Researcher: The target is a cupin type-2 domain-containing protein: MVKNLFSAIPAKLEQEAFNSLLEHNAVKIERIVSEGHTSPESGWYDQDLHEWVLIIQGEGHLEFEDGRIEKMKAGDHLNIPARVKHKVCWTDPNQKTIWLAVFYQD

The starting binder is a nanobody: EVQLVESGGGLVQPGGSLRLSCAASDYPISFYTNGWYRQAPGKGREFVAAIRSSGSTLYADSVKGRFTISRDNSKNTVYLQMNSLRAEDTAVYYCAARSFSRGYKEYWGQGTQVTVSS

Folding the sequences together gives this model.
């Protein structure tokens, strides 16, 4: 059944919305929707899977443990290797930002 | 759905051994950091051991040298080999799968009782 990344988005988001699009032995694909949400002030994501992430619409900023900030807007994509600590330090509070995340392993 | 099932608990004398199993269904166990936690009566749940997707392991100081965590991806199962058991190891043991990622995922089993009695 054909599905659409722009549909079924709640009008009000207390936190980022996460929807699994595909789960398979080697890969997971997930839609993430943000609207001003950021990661907790302390702590880092330190995930076991590699993550390729794309912004479909909107804008969001990723911060890495080494202090690097990657500012991403529609059409931008980035690969985050497994165990590279990162977090979301800003997302545009004035629009829904739609991310497509592809998680994979060696 | 949470699809972690523990087994292998029981009653054992001090100095004995048990092997706990945690079988996962419909989801590759290698996608997560897998761990064992335990809770004794009247106490909080405490960390015991973990194994990451890479195979790297971590142990609580109280179990180092006595417990070994391992994983068999072909059986989608995580194990905890417990040797030289002591009375203070008595607890309900829970397996967990944790993503440590954005959109954090955390799954827990229902627990299996381990009782070490003299």
């Amino acid at each position: 059944m054909v599905k659409n990344l722009f549909s079924a988005i709640p009008a009000k988001l207390e936190q980022e919305a996460f929807n699994s699009l595909l789960e398979h032995n080697a890969v997971k694909i997930e839609r993430i929707v943000s609207e001003g949400h950021t990661s907790p002030e302390s702590g880092w994501y330190d995930q076991d899977l590699h993550e390729w992430v794309l912004i479909i619409q909107g804008e969001g900023h990723l911060e890495f443990e080494d202090g690097r900030i990657e500012k991403m807007k529609a059409g931008d994509h980035l690969n985050i290797p497994a165990r590279v600590k990162h977090k979301v330090c800003w997302t545009d509070p004035n629009q829904k930002t739609i991310w497509l995340a592809v998680f994979y392993q060696d | 759905e949470v699809q972690l099932v523990e087994s292998g608990g029981g009653l054992v004398q001090p100095g004995g051994s048990l092997r706990l199993s945690c079988a996962a269904s419909d989801y590759p166990i290698s996608f997560y950091t897998n761990g064992w936690y335990r809770q004794a009566p009247g106490k909080g749940r405490e960390f015991v051991a973990a194994i990451r997707s890479s195979g790297s392991t971590l142990y609580a100081d109280s179990v180092k040298g006595r417990f070994t965590i391992s994983r068999d991806n072909s059986k989608n199962t995580v194990y905890l080999q417990m040797n030289s058991l002591r009375a203070e190891d008595t607890a309900v043991y829970y397996c967990a799968a944790r993503s440590f990622s954005r959109g954090y995922k955390e799954y827990w089993g229902q627990g299996t009782q381990v009782t070490v009695s003299s």

Where do they meet?

Modeller: The site spans target strands bearing Phe18, Glu23, Lys28, Glu30 and Ile32, and loops that include Glu16, Asn25 and Tyr45 to Leu49. The binder's CDR1 lies along target Glu23 to Lys28, CDR2 meets Asp48, and CDR3 reaches Phe18 and Tyr45. Numbering is sequential along each chain, not by an antibody scheme. All structures are computed, and every verdict on binding is a prediction from scoring a modelled interface, not a measurement.

Researcher: What comes of P28V in CDR1 with F100Y in CDR3?

Modeller: The pair ranks about the same, so the starting design remains the reference, the best so far on which each round builds. Binder Val28 packs against target Glu23 and His24 and makes a backbone hydrogen bond to Glu23, where proline only grazed the surface. Binder Tyr100, however, loses phenylalanine's backbone bond to target Asp46. Gains and losses may cancel.

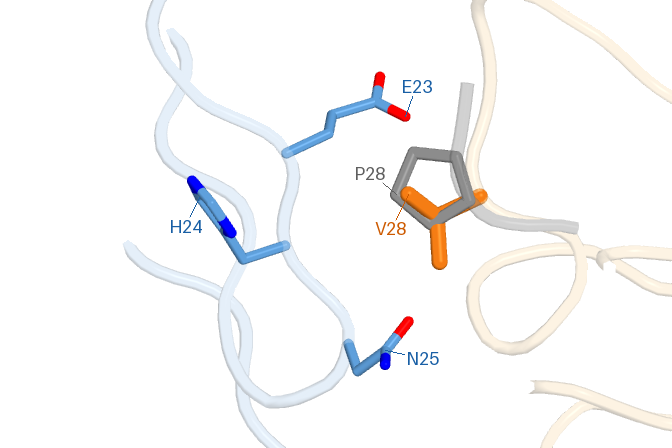
P28V beside target Glu23, His24 and Asn25, with the old side chain gray, the new one orange and target residues blue. Only one of the repeated predictions is pictured each time, with dashes for its possible hydrogen bonds; the text counts only contacts that most of the models share.

Researcher: And R52K in CDR2 with S101W in CDR3?

Modeller: That ranks worse. Binder Arg52 had a salt bridge to target Asp48 and a hydrogen bond to the Asp46 backbone, while binder Ser101 rested against target Gln47. The variant has no reliable pose. Lysine may not reproduce arginine's spread of hydrogen bonds, or tryptophan may be too bulky.

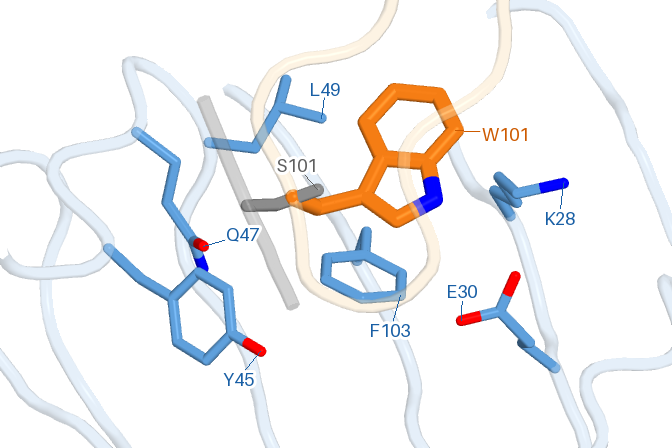
S101W among target Lys28, Glu30, Tyr45 and Gln47.

Researcher: How do F100E and G103S, both in CDR3, fare?

Modeller: They are superior by the score and enter the reference. Binder Glu100 trades a backbone bond with target Asp46 for a hydrogen bond to the Asp48 backbone, despite the nearby like charge. Binder Ser103 packs against target Phe18, which glycine hardly reached. Either could help, and CDR1 contacts shift too.

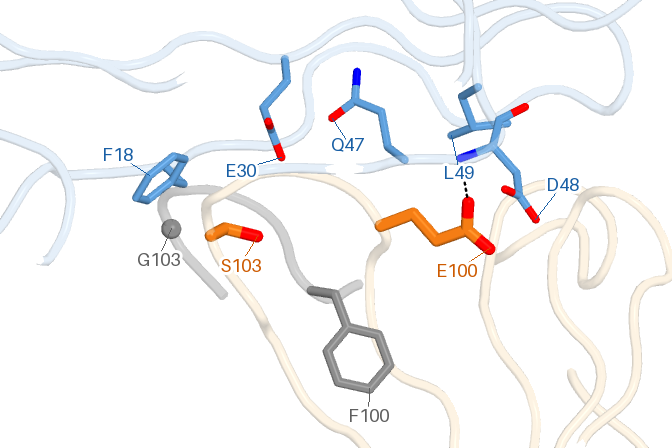
F100E and G103S with target Phe18, Gln47 and Asp48.

Researcher: What about P28L and F31E in CDR1?

Modeller: Predicted affinity is far lower. Binder Pro28 lay against target Glu23 to Asn25, and binder Phe31 filled a patch including target Ala26, Val27, Lys28 and Leu49. The variant cannot be placed with confidence. Burying a charge in that largely nonpolar patch is plausibly costly, though leucine may contribute.

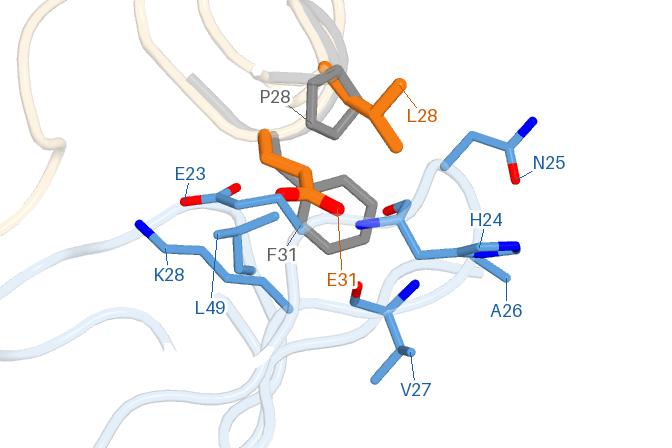
F31E and P28L with target Glu23 to Lys28 and Leu49.

Researcher: Suppose CDR3 takes E100L and R102N?

Modeller: The design ranks far worse. Binder Arg102 had a salt bridge to target Glu16 and packed against Phe18, Ile32, Tyr45 and Val88. No dependable pose emerges, but asparagine lacks arginine's reach and charge, and leucine's side chain cannot replace glutamate's hydrogen bond to target Asp48.

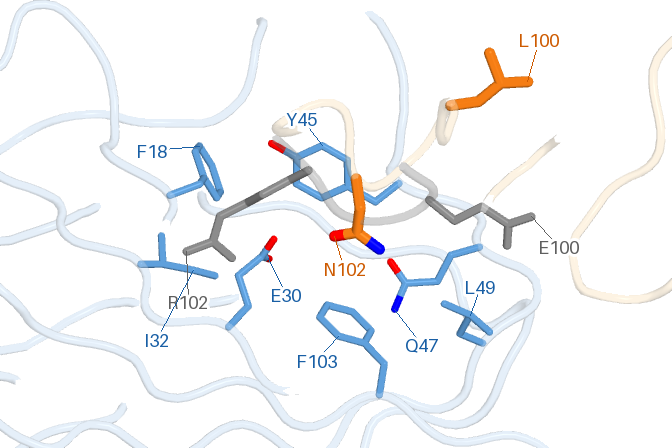
R102N and E100L with target Phe18, Ile32, Tyr45 and Leu49.

Researcher: What does S53A in CDR2 do alongside Y104E in CDR3?

Modeller: The combination is predicted to be advantageous, and both edits carry forward. Binder Ala53 gives up serine's backbone bond to target Gln105 and settles against Leu49, a natural partner for a methyl group. Binder Glu104 packs against target Tyr45 as tyrosine did, and binder Arg102 adds contact with target Trp99. Neither edit can be credited alone.

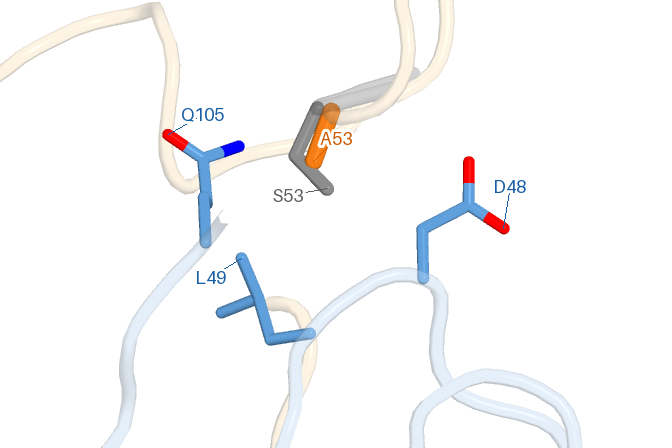
S53A near target Asp48, Leu49 and Gln105.

Researcher: How does the round with P28T and S101T go?

Modeller: It is inferior by the score. Binder Thr28 swaps proline's packing for a backbone hydrogen bond to target Glu23. Binder Thr101 still touches target Phe103 but lacks the hydrogen bond that serine makes to target Glu30 in the reference. The extra methyl may disturb that geometry, although the edits are not separated.

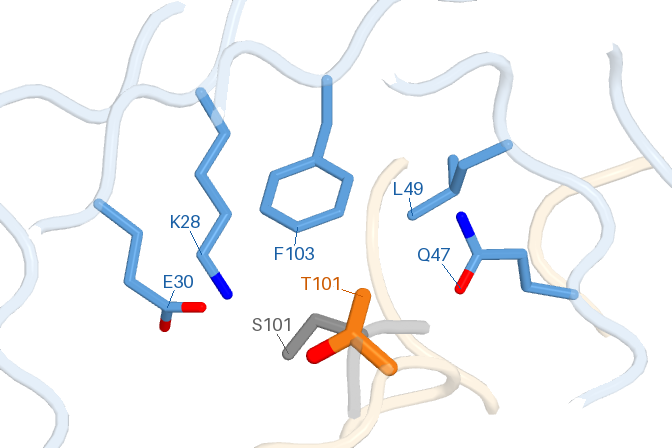
S101T with target Lys28, Glu30 and Phe103.

Researcher: And Y32F in CDR1 together with R102K?

Modeller: Those are predicted to be severely damaging. Without its hydroxyl, binder residue 32 loses hydrogen bonds to target Glu23 and Lys28. Binder Lys102 forms a salt bridge with target Glu51 instead of Glu16 and gains hydrogen bonds, but leaves Val88 and Trp99. The new polar contacts apparently cannot repay the combined losses.

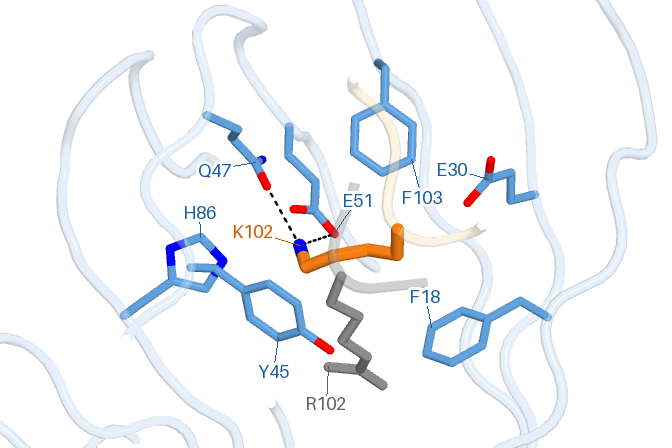
R102K among target Phe18, Tyr45, Gln47, Glu51 and His86.

Researcher: What happens with S103G and E104N in CDR3?

Modeller: Predicted affinity is lower. Binder Gly103 makes a backbone bond to target Glu30 in place of serine's packing against Phe18, and binder Asn104 loses steady contact with target Tyr45. Binder Arg102 also loses its salt bridge to target Glu16, suggesting that its neighbours help position it.

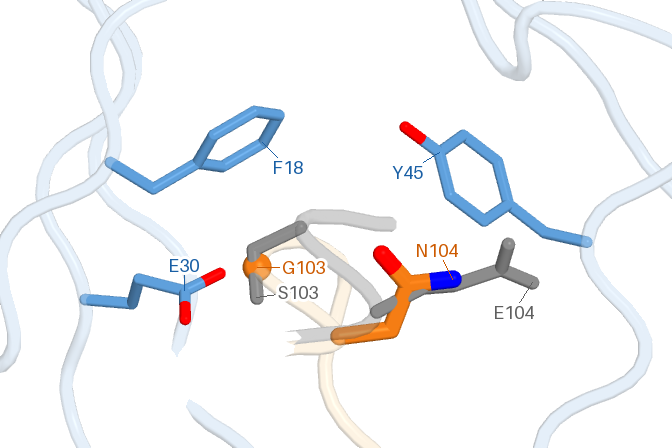
S103G and E104N with target Phe18, Glu30 and Tyr45.

Researcher: How about F31S, with S99P in CDR3?

Modeller: The result is far inferior by the score, and its pose is uncertain. Serine is probably too small to cover the patch binder Phe31 occupied. Binder Ser99 only brushed target Lys28, but proline there could distort the CDR3 backbone.

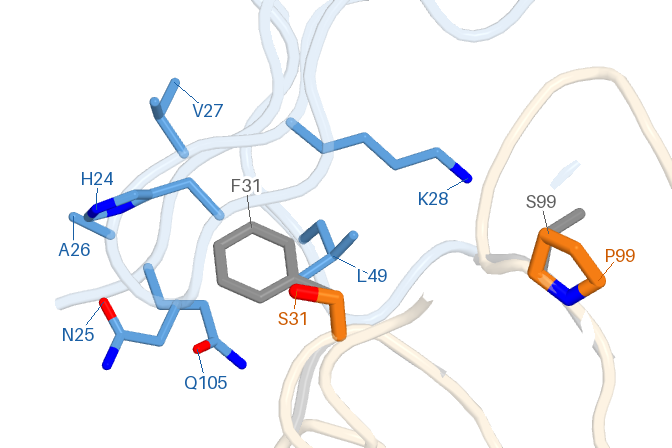
F31S and S99P with target His24 to Lys28, Leu49 and Gln105.

Researcher: Where does P28T with S99D land?

Modeller: It ranks far worse than the reference. Binder Thr28 again exchanges packing for a backbone bond to target Glu23. Binder Asp99 gains a salt bridge to target Lys28 but sits near the negative Glu30, and binder Lys105 loses its bond to the target Phe18 backbone. Repulsion may outweigh the new pairing.

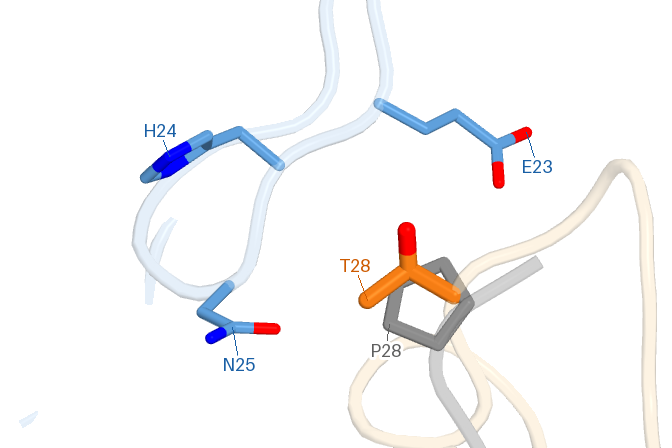
P28T beside target Glu23, His24 and Asn25.

Researcher: What if F31S is paired with R52H?

Modeller: Modelled affinity is much lower, with no trustworthy pose to inspect. Serine again removes the large nonpolar side chain at binder position 31. Histidine, shorter and mostly neutral, is unlikely to span target Asp46 and Asp48 as binder Arg52 did.

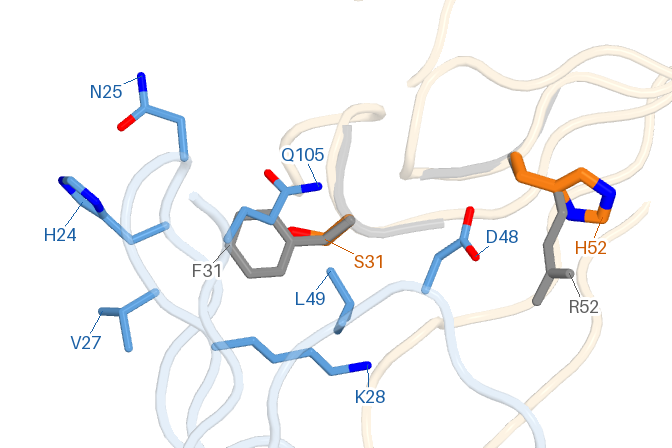
F31S and R52H with target Val27, Lys28, Asp48 and Leu49.

Researcher: And F31W with Y32W?

Modeller: Together they are predicted to be highly damaging. Binder Trp31 keeps much of phenylalanine's packing and bonds to the target Asn25 backbone, but loses target Lys28 and Phe103. Binder Trp32 bonds to target Glu23 but no longer to Lys28. Binder Arg102 also switches from target Glu16 to Glu51, so the larger rings may shift how the nanobody sits.

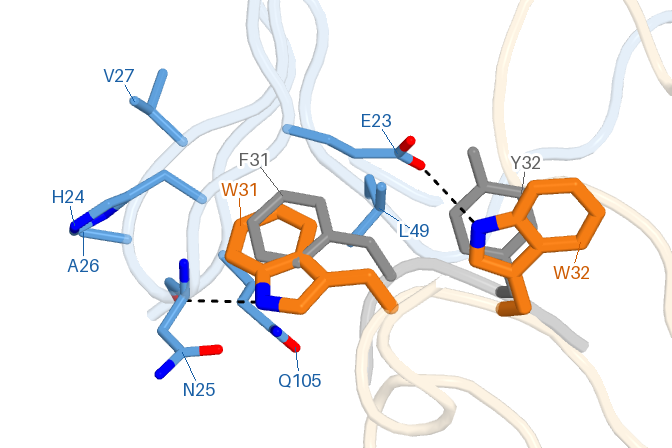
F31W and Y32W with target Glu23 to Val27, Leu49 and Gln105.

Researcher: What follows from D26H in CDR1 and R102A?

Modeller: This round ranks worse. Binder residue 26 only skims target Glu23 either way. Binder Ala102 retains target Phe18 and Tyr45 but loses the Glu16 salt bridge and the packing with Ile32, Val88 and Trp99, making that truncation the likelier cause.

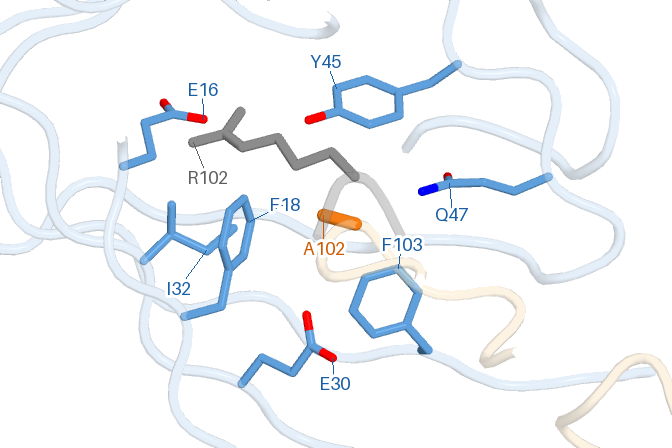
R102A with target Glu16, Phe18, Ile32 and Tyr45.

Researcher: How do P28T and F31M fare?

Modeller: Predicted affinity is higher, and this becomes the reference. Binder Met31 keeps phenylalanine's contacts with target Ala26, Val27, Lys28, Leu49 and Gln105 while shedding others. Binder Thr28 touches target Asn25 and bonds through its backbone to Glu23, and binder Ser30 gains a bond to the target Asn25 backbone. Since P28T also appears in inferior pairs, flexible methionine may be what lets the loop settle, but neither edit is isolated.

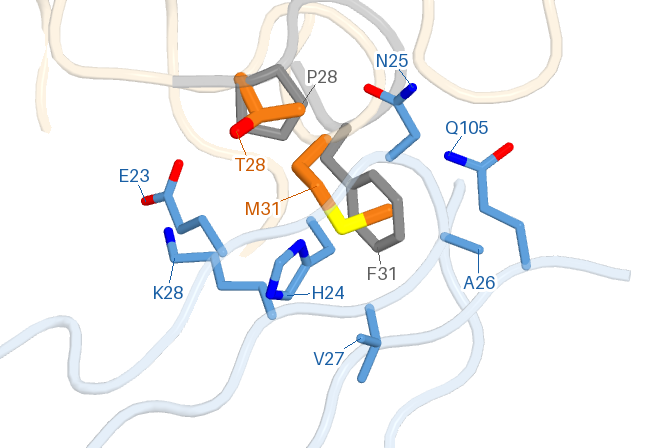
F31M and P28T with target Glu23 to Lys28 and Gln105.

Researcher: What about E100R and S103V in CDR3?

Modeller: They rank far worse, and the variant has no convincing placement. Arginine cannot accept a hydrogen bond from the target Asp48 backbone as binder Glu100 can, however attractive its charge looks. Branched valine may also fit poorly where binder Ser103 met target Phe18.

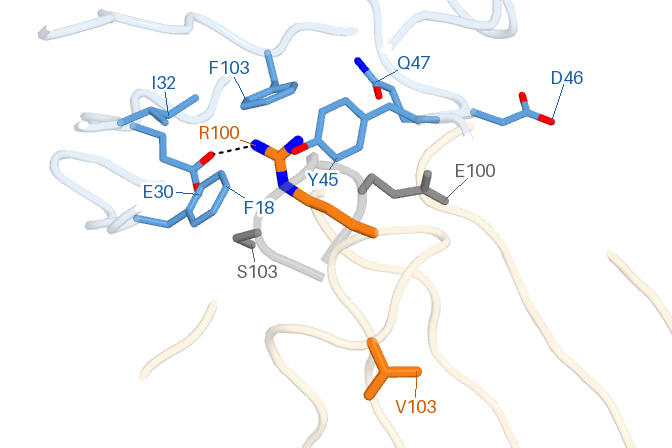
E100R and S103V with target Phe18, Tyr45, Asp46 and Gln47.

Researcher: Which design is best overall?

Modeller: The one carrying P28T, F31M, S53A, F100E, G103S and Y104E, which ranks far better than the start and has a confident predicted interface: EVQLVESGGGLVQPGGSLRLSCAASDYTISMYTNGWYRQAPGKGREFVAAIRASGSTLYADSVKGRFTISRDNSKNTVYLQMNSLRAEDTAVYYCAARSESRSEKEYWGQGTQVTVSS

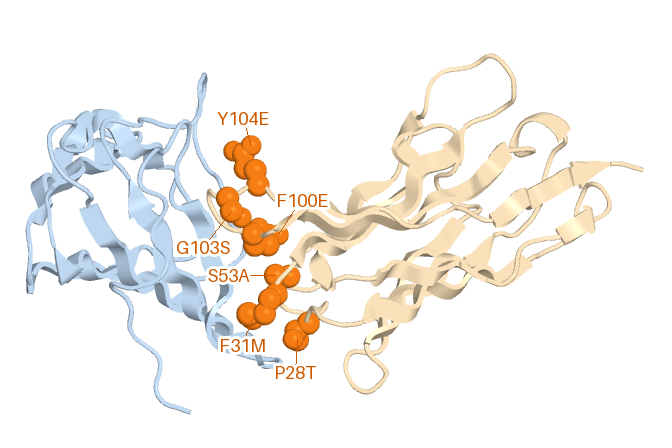
The whole final complex, with the target pale blue, the binder pale orange and side chains that differ from the start as orange spheres.

Researcher: So what does this target want from a binder?

Modeller: In CDR3, the predictions favor arginine at 102, long enough to lie across target Phe18, Ile32, Tyr45, Val88 and Trp99 while pairing with Glu16. Around it, they favor binder Glu100 bonding to the target Asp48 backbone, small serines at 101 and 103 meeting target Glu30 and Phe18, and binder Glu104 against target Tyr45.

In CDR1, they favor methionine or phenylalanine at 31 for the nonpolar patch, and tyrosine at 32 to bridge target Glu23 and Lys28. In CDR2, they favor binder Arg52 by target Asp46 and Asp48, and binder Ala53 against target Leu49.

Because the edits come in pairs, the cautions are inferences: avoid charged, tiny or oversized side chains at binder position 31, aspartate or proline at 99, extra bulk at 101, and replacements for binder Tyr32, Arg52 or Arg102, even chemically similar ones.